The target is a cytosolic fatty-acid binding protein from the butterfly family Pieridae, possibly a single domain of a longer chain. Its site brings together a helical segment and neighboring strands and loops, with hydrophobic side chains bordered by charged ones. The binder is a nanobody, numbered sequentially rather than by an antibody scheme.

Target sequence: MDFLGKIYKLDRSENFEEFLASLNLPEDKIAQIKIKTSQTLTKEGDNYVLTTILPDGKKEMKFQSGVEFDEKVSPEVTAKTTFTVSGNKVTQKQTFDDGKTINYVREFTADTLKVTLTSSFWDGTAVRYYVAE

Starting nanobody: QVQLVESGGGLVQAGGSLRLSCAASGITVSKYYMAWYRQDPGKQRALVARISDSGIIKYDDSVKGRFTISRDNAKNTVHLQMNSLKPEDTAVYYCNARTFLFLLSYWGQGTQVTVSS

All structures and effects on binding described here come from prediction, not from experiment.

At the start, the binder's CDR3 supplies the hydrophobic contacts: residues 99 to 104 lie against target residues including L23, L25, P26, V77, F96 and F121. CDR1 and CDR2 supply the polar ones, with the target's N24, D97, D98 and K100. Each design is made from the best so far, the incumbent, and compared with it. Edits always name binder residues.

The first design, R50->H/F102->L, gives a large predicted loss. The complex has no reliable pose. In the incumbent, R50 of CDR2 forms a salt bridge with target D97, and F102 of CDR3 rests on target E76 and V77. Histidine is shorter and mostly neutral, and leucine lacks the flat ring, so either edit could be responsible.

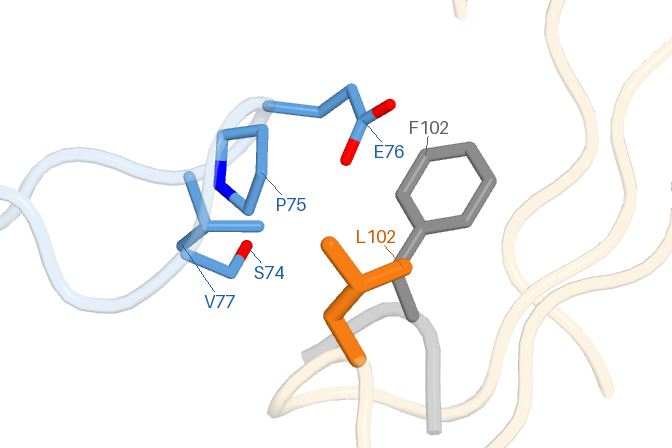
F102->L near target S74, P75, E76 and V77, with the old side chain gray, the new one orange and target residues blue. The close-ups each come from a single predicted structure, whose polar contacts are dashed; only those that persist from model to model count as bonds in the text.

Y33->N/L103->Y is predicted to bind far worse, and its placement is uncertain. Binder Y33 in CDR1 hydrogen-bonds to target D98 and K100, a reach that asparagine probably cannot match. Binder L103 sits against target L25, where a larger, more polar ring may fit poorly.

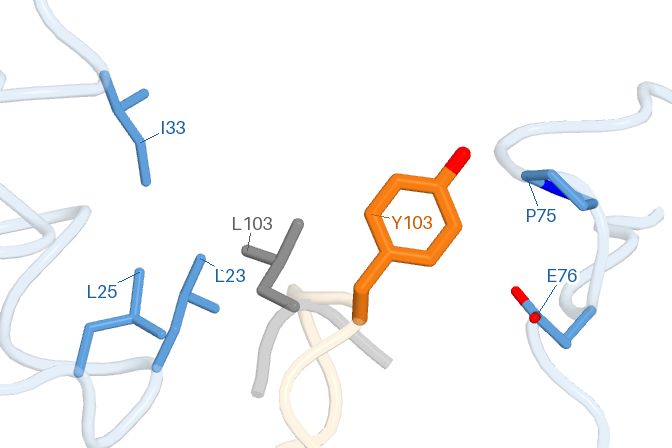
L103->Y, laid onto the incumbent's pose, with target L23, L25 and I33.

With S54->V/L104->V, computed binding is essentially unchanged. Binder position 54 only grazes target D98 and K100 with either side chain. Valine at 104 still meets target P26, and binder L101 picks up target V73. Both positions appear to allow some latitude, but the incumbent stays.

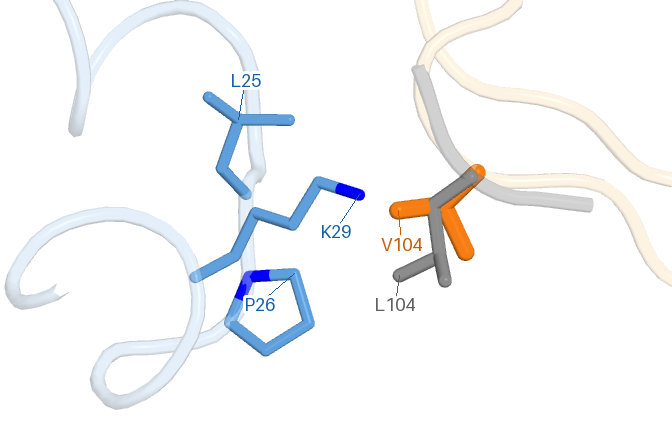
L104->V with target L25, P26 and K29.

I56->R/F102->Y is predicted to destabilize the complex severely. The binder's new arginine keeps the contact with target D98 and hydrogen-bonds to the backbone of D97, while tyrosine retains target E76 and V77. However, binder S52 loses target D98, and binder T99 loses target L25. An added hydrogen bond may not pay for disturbed packing elsewhere.

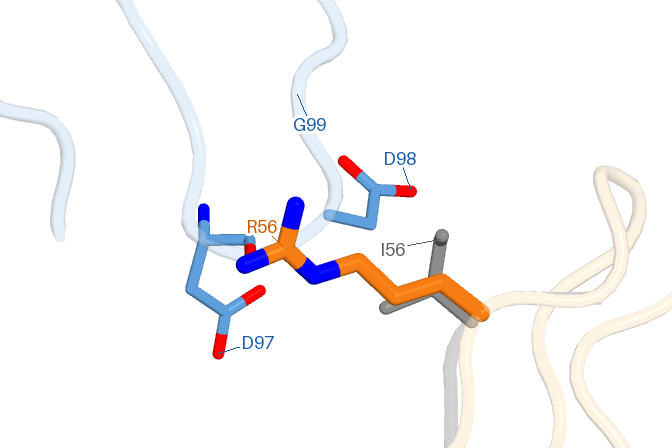
I56->R with target D97, D98 and G99.

Computed binding goes down with Y32->I/R50->E. Binder Y32 only brushes target N24, and isoleucine makes no lasting contact. Glutamate at 50 gives up the salt bridge and brings a negative charge to a position facing target D97, the likelier cause. A new contact between binder L104 and target K29 does not make up the difference.

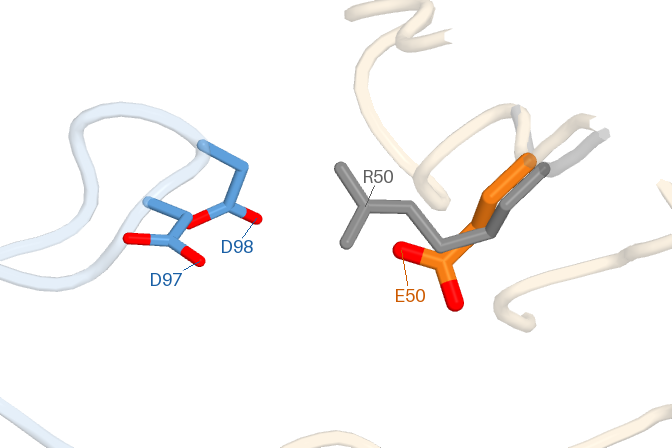
R50->E with target D97 and D98.

I56->V/F100->L is predicted to improve binding. Valine still lies against target D98, and leucine keeps the phenylalanine's partners, target L23, F96, K100 and F121. The additions are nearby: binder L101 now reaches target L23 and I102, and binder L104 reaches target K29. Smaller side chains may let CDR3 settle more closely, although neither edit can be credited alone. This design becomes the incumbent.

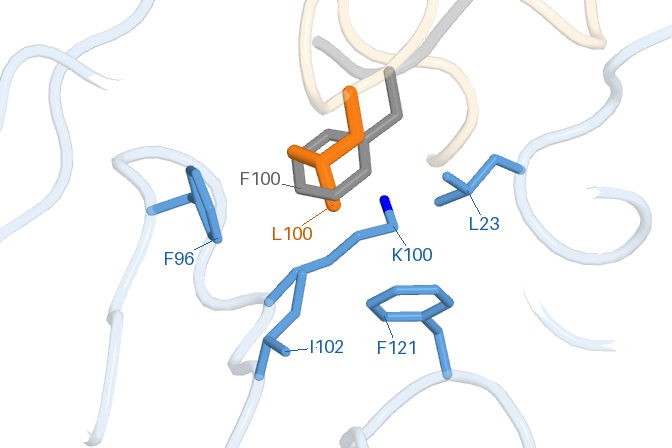
F100->L with target L23, F96, K100, I102 and F121.

Y32->S/L103->W brings a steep predicted loss, with no dependable pose. In the new incumbent, binder Y32 hydrogen-bonds to the backbone of target N24, which serine is probably too short to do. Tryptophan also puts a bulky ring where leucine meets target L25, and may crowd it.

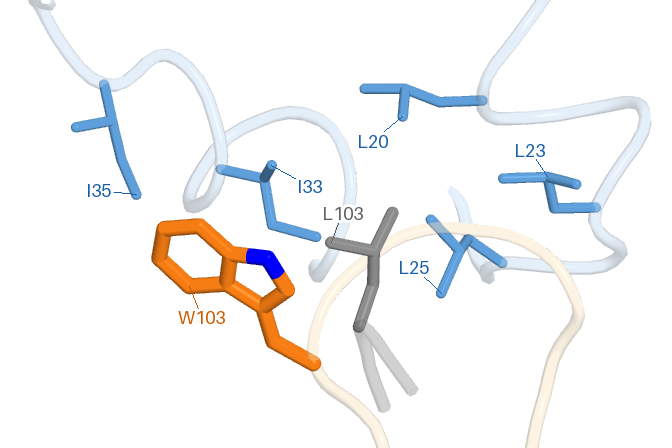
L103->W, laid onto the incumbent's pose, with target L20, L23, L25, I33 and I35.

For L100->I/F102->L, computed binding goes down sharply. Isoleucine keeps target L23, K100 and F121 but loses F96, while leucine at 102 trades target V77 for S74. Both edits preserve hydrophobic character, so shape seems to matter: isoleucine branches closer to the backbone than leucine, and leucine offers less surface than an aromatic ring.

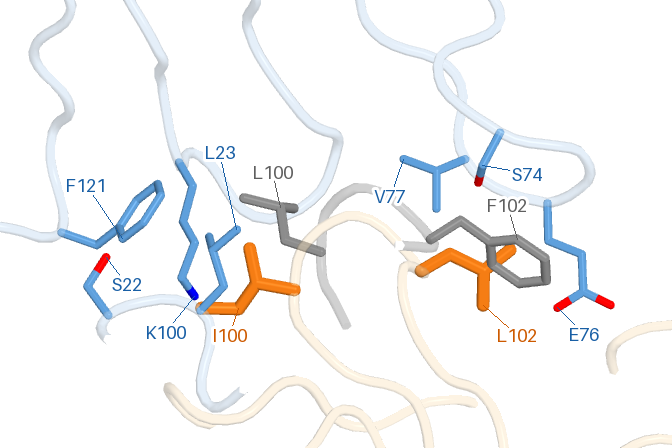
L100->I/F102->L with target L23, S74, E76, V77, K100 and F121.

V56->H/R98->I is predicted to impair binding greatly, and no trustworthy pose emerges. Histidine replaces a compact group beside target D98 with a polar ring. Binder R98, at the base of CDR3, makes only glancing contact with target V77, so the contacts say little about its role.

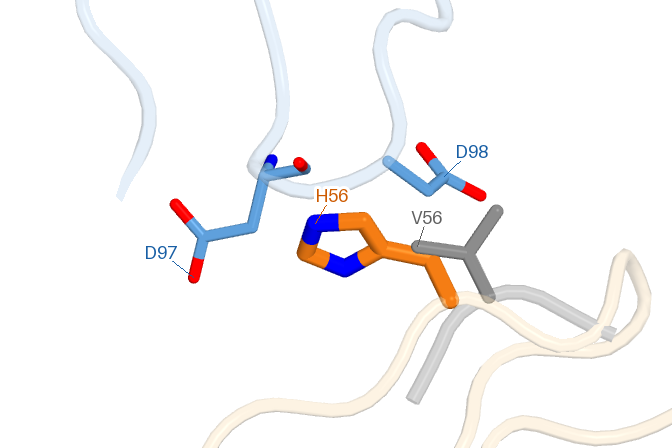
V56->H with target D97 and D98.

L100->I/L101->Q is predicted to bind much worse. This time isoleucine loses target L23 and F121. Glutamine keeps target F96 and I102, exchanges L23 for V73, and hydrogen-bonds to target Q94 and Y104. The hydrogen bond to target K100 passes from binder Y33 to S54. The new polar contacts apparently cannot offset lost hydrophobic packing, particularly on target L23.

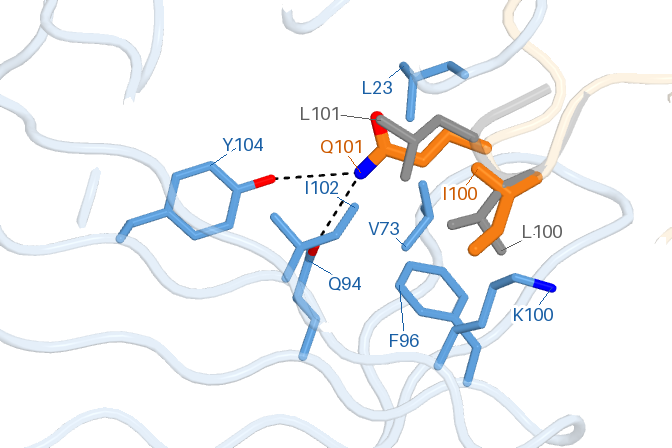
L100->I/L101->Q with target L23, V73, Q94, F96, I102 and Y104.

A large predicted loss follows Y32->W/T99->L, whose pose is unresolved. Tryptophan lacks the tyrosine's hydroxyl and may disrupt the hydrogen bond to the backbone of target N24. Leucine enlarges the binder residue lying on target L25. Together they may be too bulky for this stretch of the target.

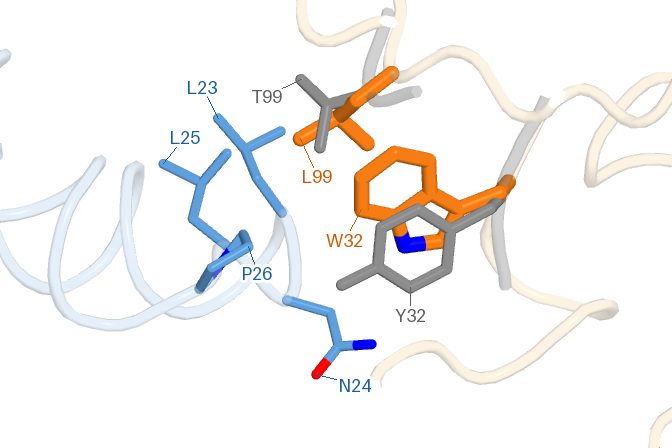
Y32->W/T99->L with target L23, N24, L25 and P26.

S52->R/V56->I is predicted to destabilize the complex strongly, leaving no convincing pose. Both original side chains lie against target D98. Isoleucine occupied position 56 in the starting design, which did have a pose, so suspicion falls on arginine. Its charge suits aspartate, but it may not fit in the space of a serine.

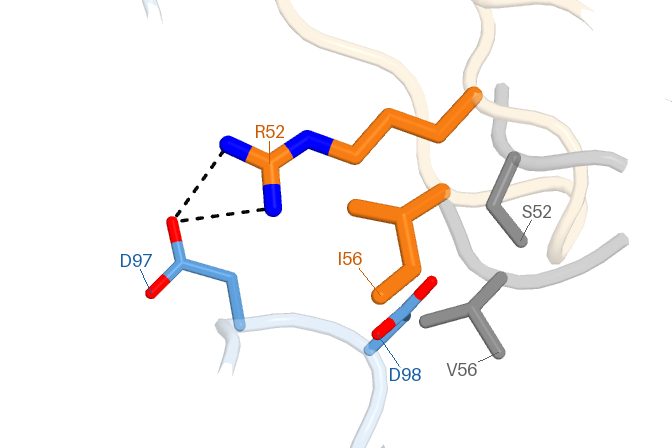
S52->R/V56->I with target D97 and D98.

F102->Y/S105->A yields a predicted gain and becomes the incumbent. Tyrosine covers target E76 and V77 as phenylalanine did, and binder position 105 has no persistent target contact before or after. The contacts therefore do not explain the gain. The hydroxyl may suit this partly polar surface, or alanine may favor the loop's conformation. Since tyrosine is accepted here, the earlier loss with I56->R/F102->Y probably came from arginine, though the backgrounds differ.

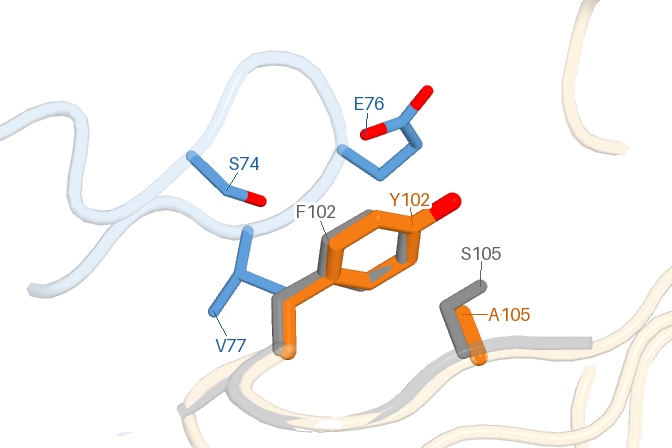
F102->Y/S105->A with target S74, E76 and V77.

With D53->K/S54->D, computed binding drops steeply and the pose becomes unreliable. Binder D53 sits near the like-charged target D98 but forms a salt bridge with target K100. Lysine would exchange that attraction for repulsion, while aspartate at 54 places another carboxylate near target D98. Relieving one unfavorable pairing can thus create others.

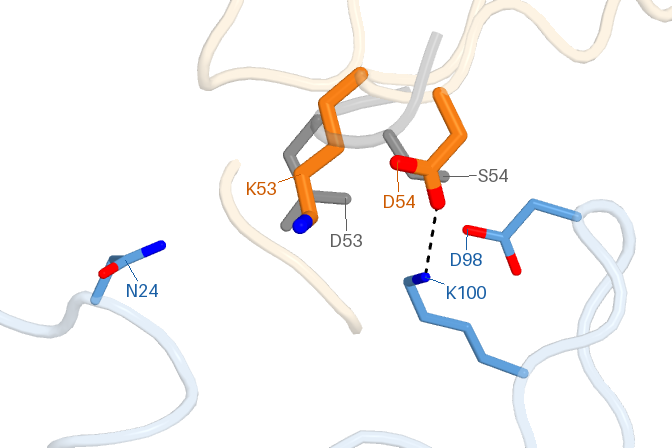
D53->K/S54->D with target N24, D98 and K100.

R50->V/L103->M is predicted to impair binding severely. Methionine keeps target L25 and extends to L20, and binder Y37 gains target E76. But valine forfeits the salt bridge to target D97, and binder Y102 slips off target V77. Every design replacing R50 has lost ground, which suggests that the bridge matters, although each also carries another edit.

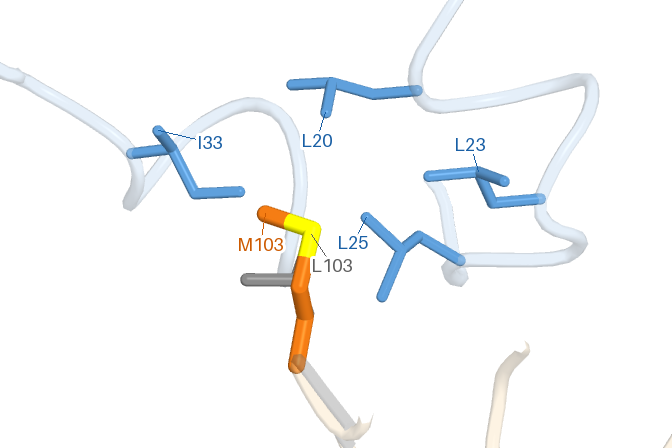
L103->M with target L20, L23, L25 and I33.

V56->I/L100->F, which restores the starting residues at both positions, is predicted to bind worse. Isoleucine still meets target D98. Phenylalanine gains target I102 but loses L23; binder L101 also loses target L23, and binder Y102 loses target V77. The valine and leucine pair is thus favored in both backgrounds, plausibly because it lets the neighboring CDR3 residues pack well.

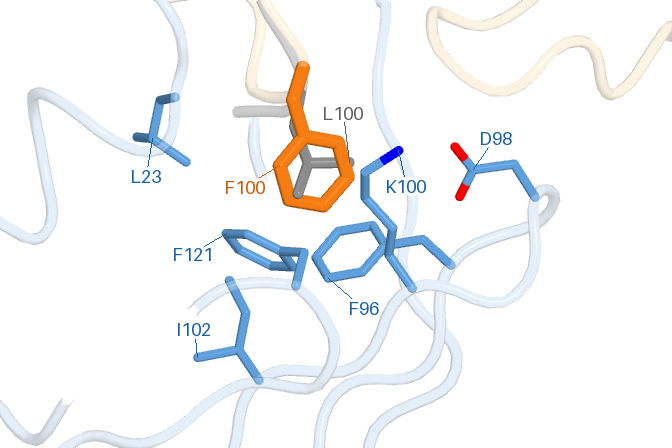
L100->F with target L23, F96, K100, I102 and F121.

The best design overall carries I56->V/F100->L/F102->Y/S105->A. It is predicted to bind far better than the start, with a confidently modelled interface.

Final nanobody: QVQLVESGGGLVQAGGSLRLSCAASGITVSKYYMAWYRQDPGKQRALVARISDSGVIKYDDSVKGRFTISRDNAKNTVHLQMNSLKPEDTAVYYCNARTLLYLLAYWGQGTQVTVSS

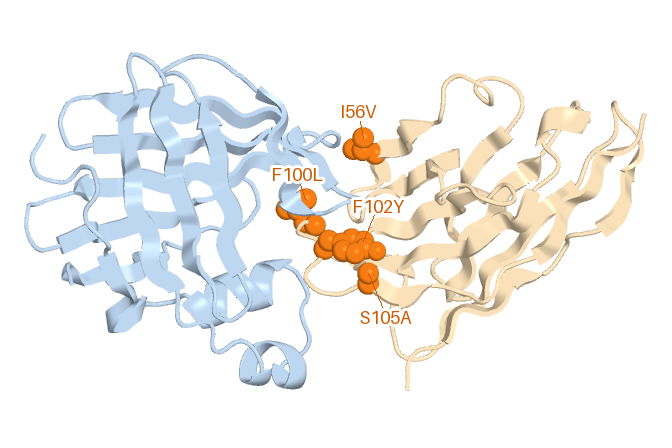
The whole final complex, with the target pale blue, the binder pale orange and the side chains that differ from the start as orange spheres.

For this target, the predictions favor a closely fitted hydrophobic CDR3. Leucines at binder positions 100 and 101 together cover target L23, V73, F96, I102 and F121. An aromatic ring at 102, tyrosine in the best design, lies over target E76 and V77. Binder T99, L103 and L104 cover target L25 and P26, with valine apparently tolerated at 104.

Beside this patch, the predictions favor keeping the polar partners. Binder R50, joined by K58 in the final model, pairs with target D97, and binder D53 pairs with target K100. Binder Y33 hydrogen-bonds to target D98 and K100, binder K31 and Y32 engage target N24, and small side chains at 52 and 56 fit against target D98.

The changes to avoid, with the caution that all were tried in pairs, are removing or reversing the charges at binder 50 and 53, replacing the tyrosines at 32 and 33, and adding bulk at 52, 56, 99 or 103. Isoleucine at 100, glutamine at 101 and leucine at 102 also appear only in designs predicted to bind worse. An extra hydrogen bond is not favored when it comes at the expense of existing packing.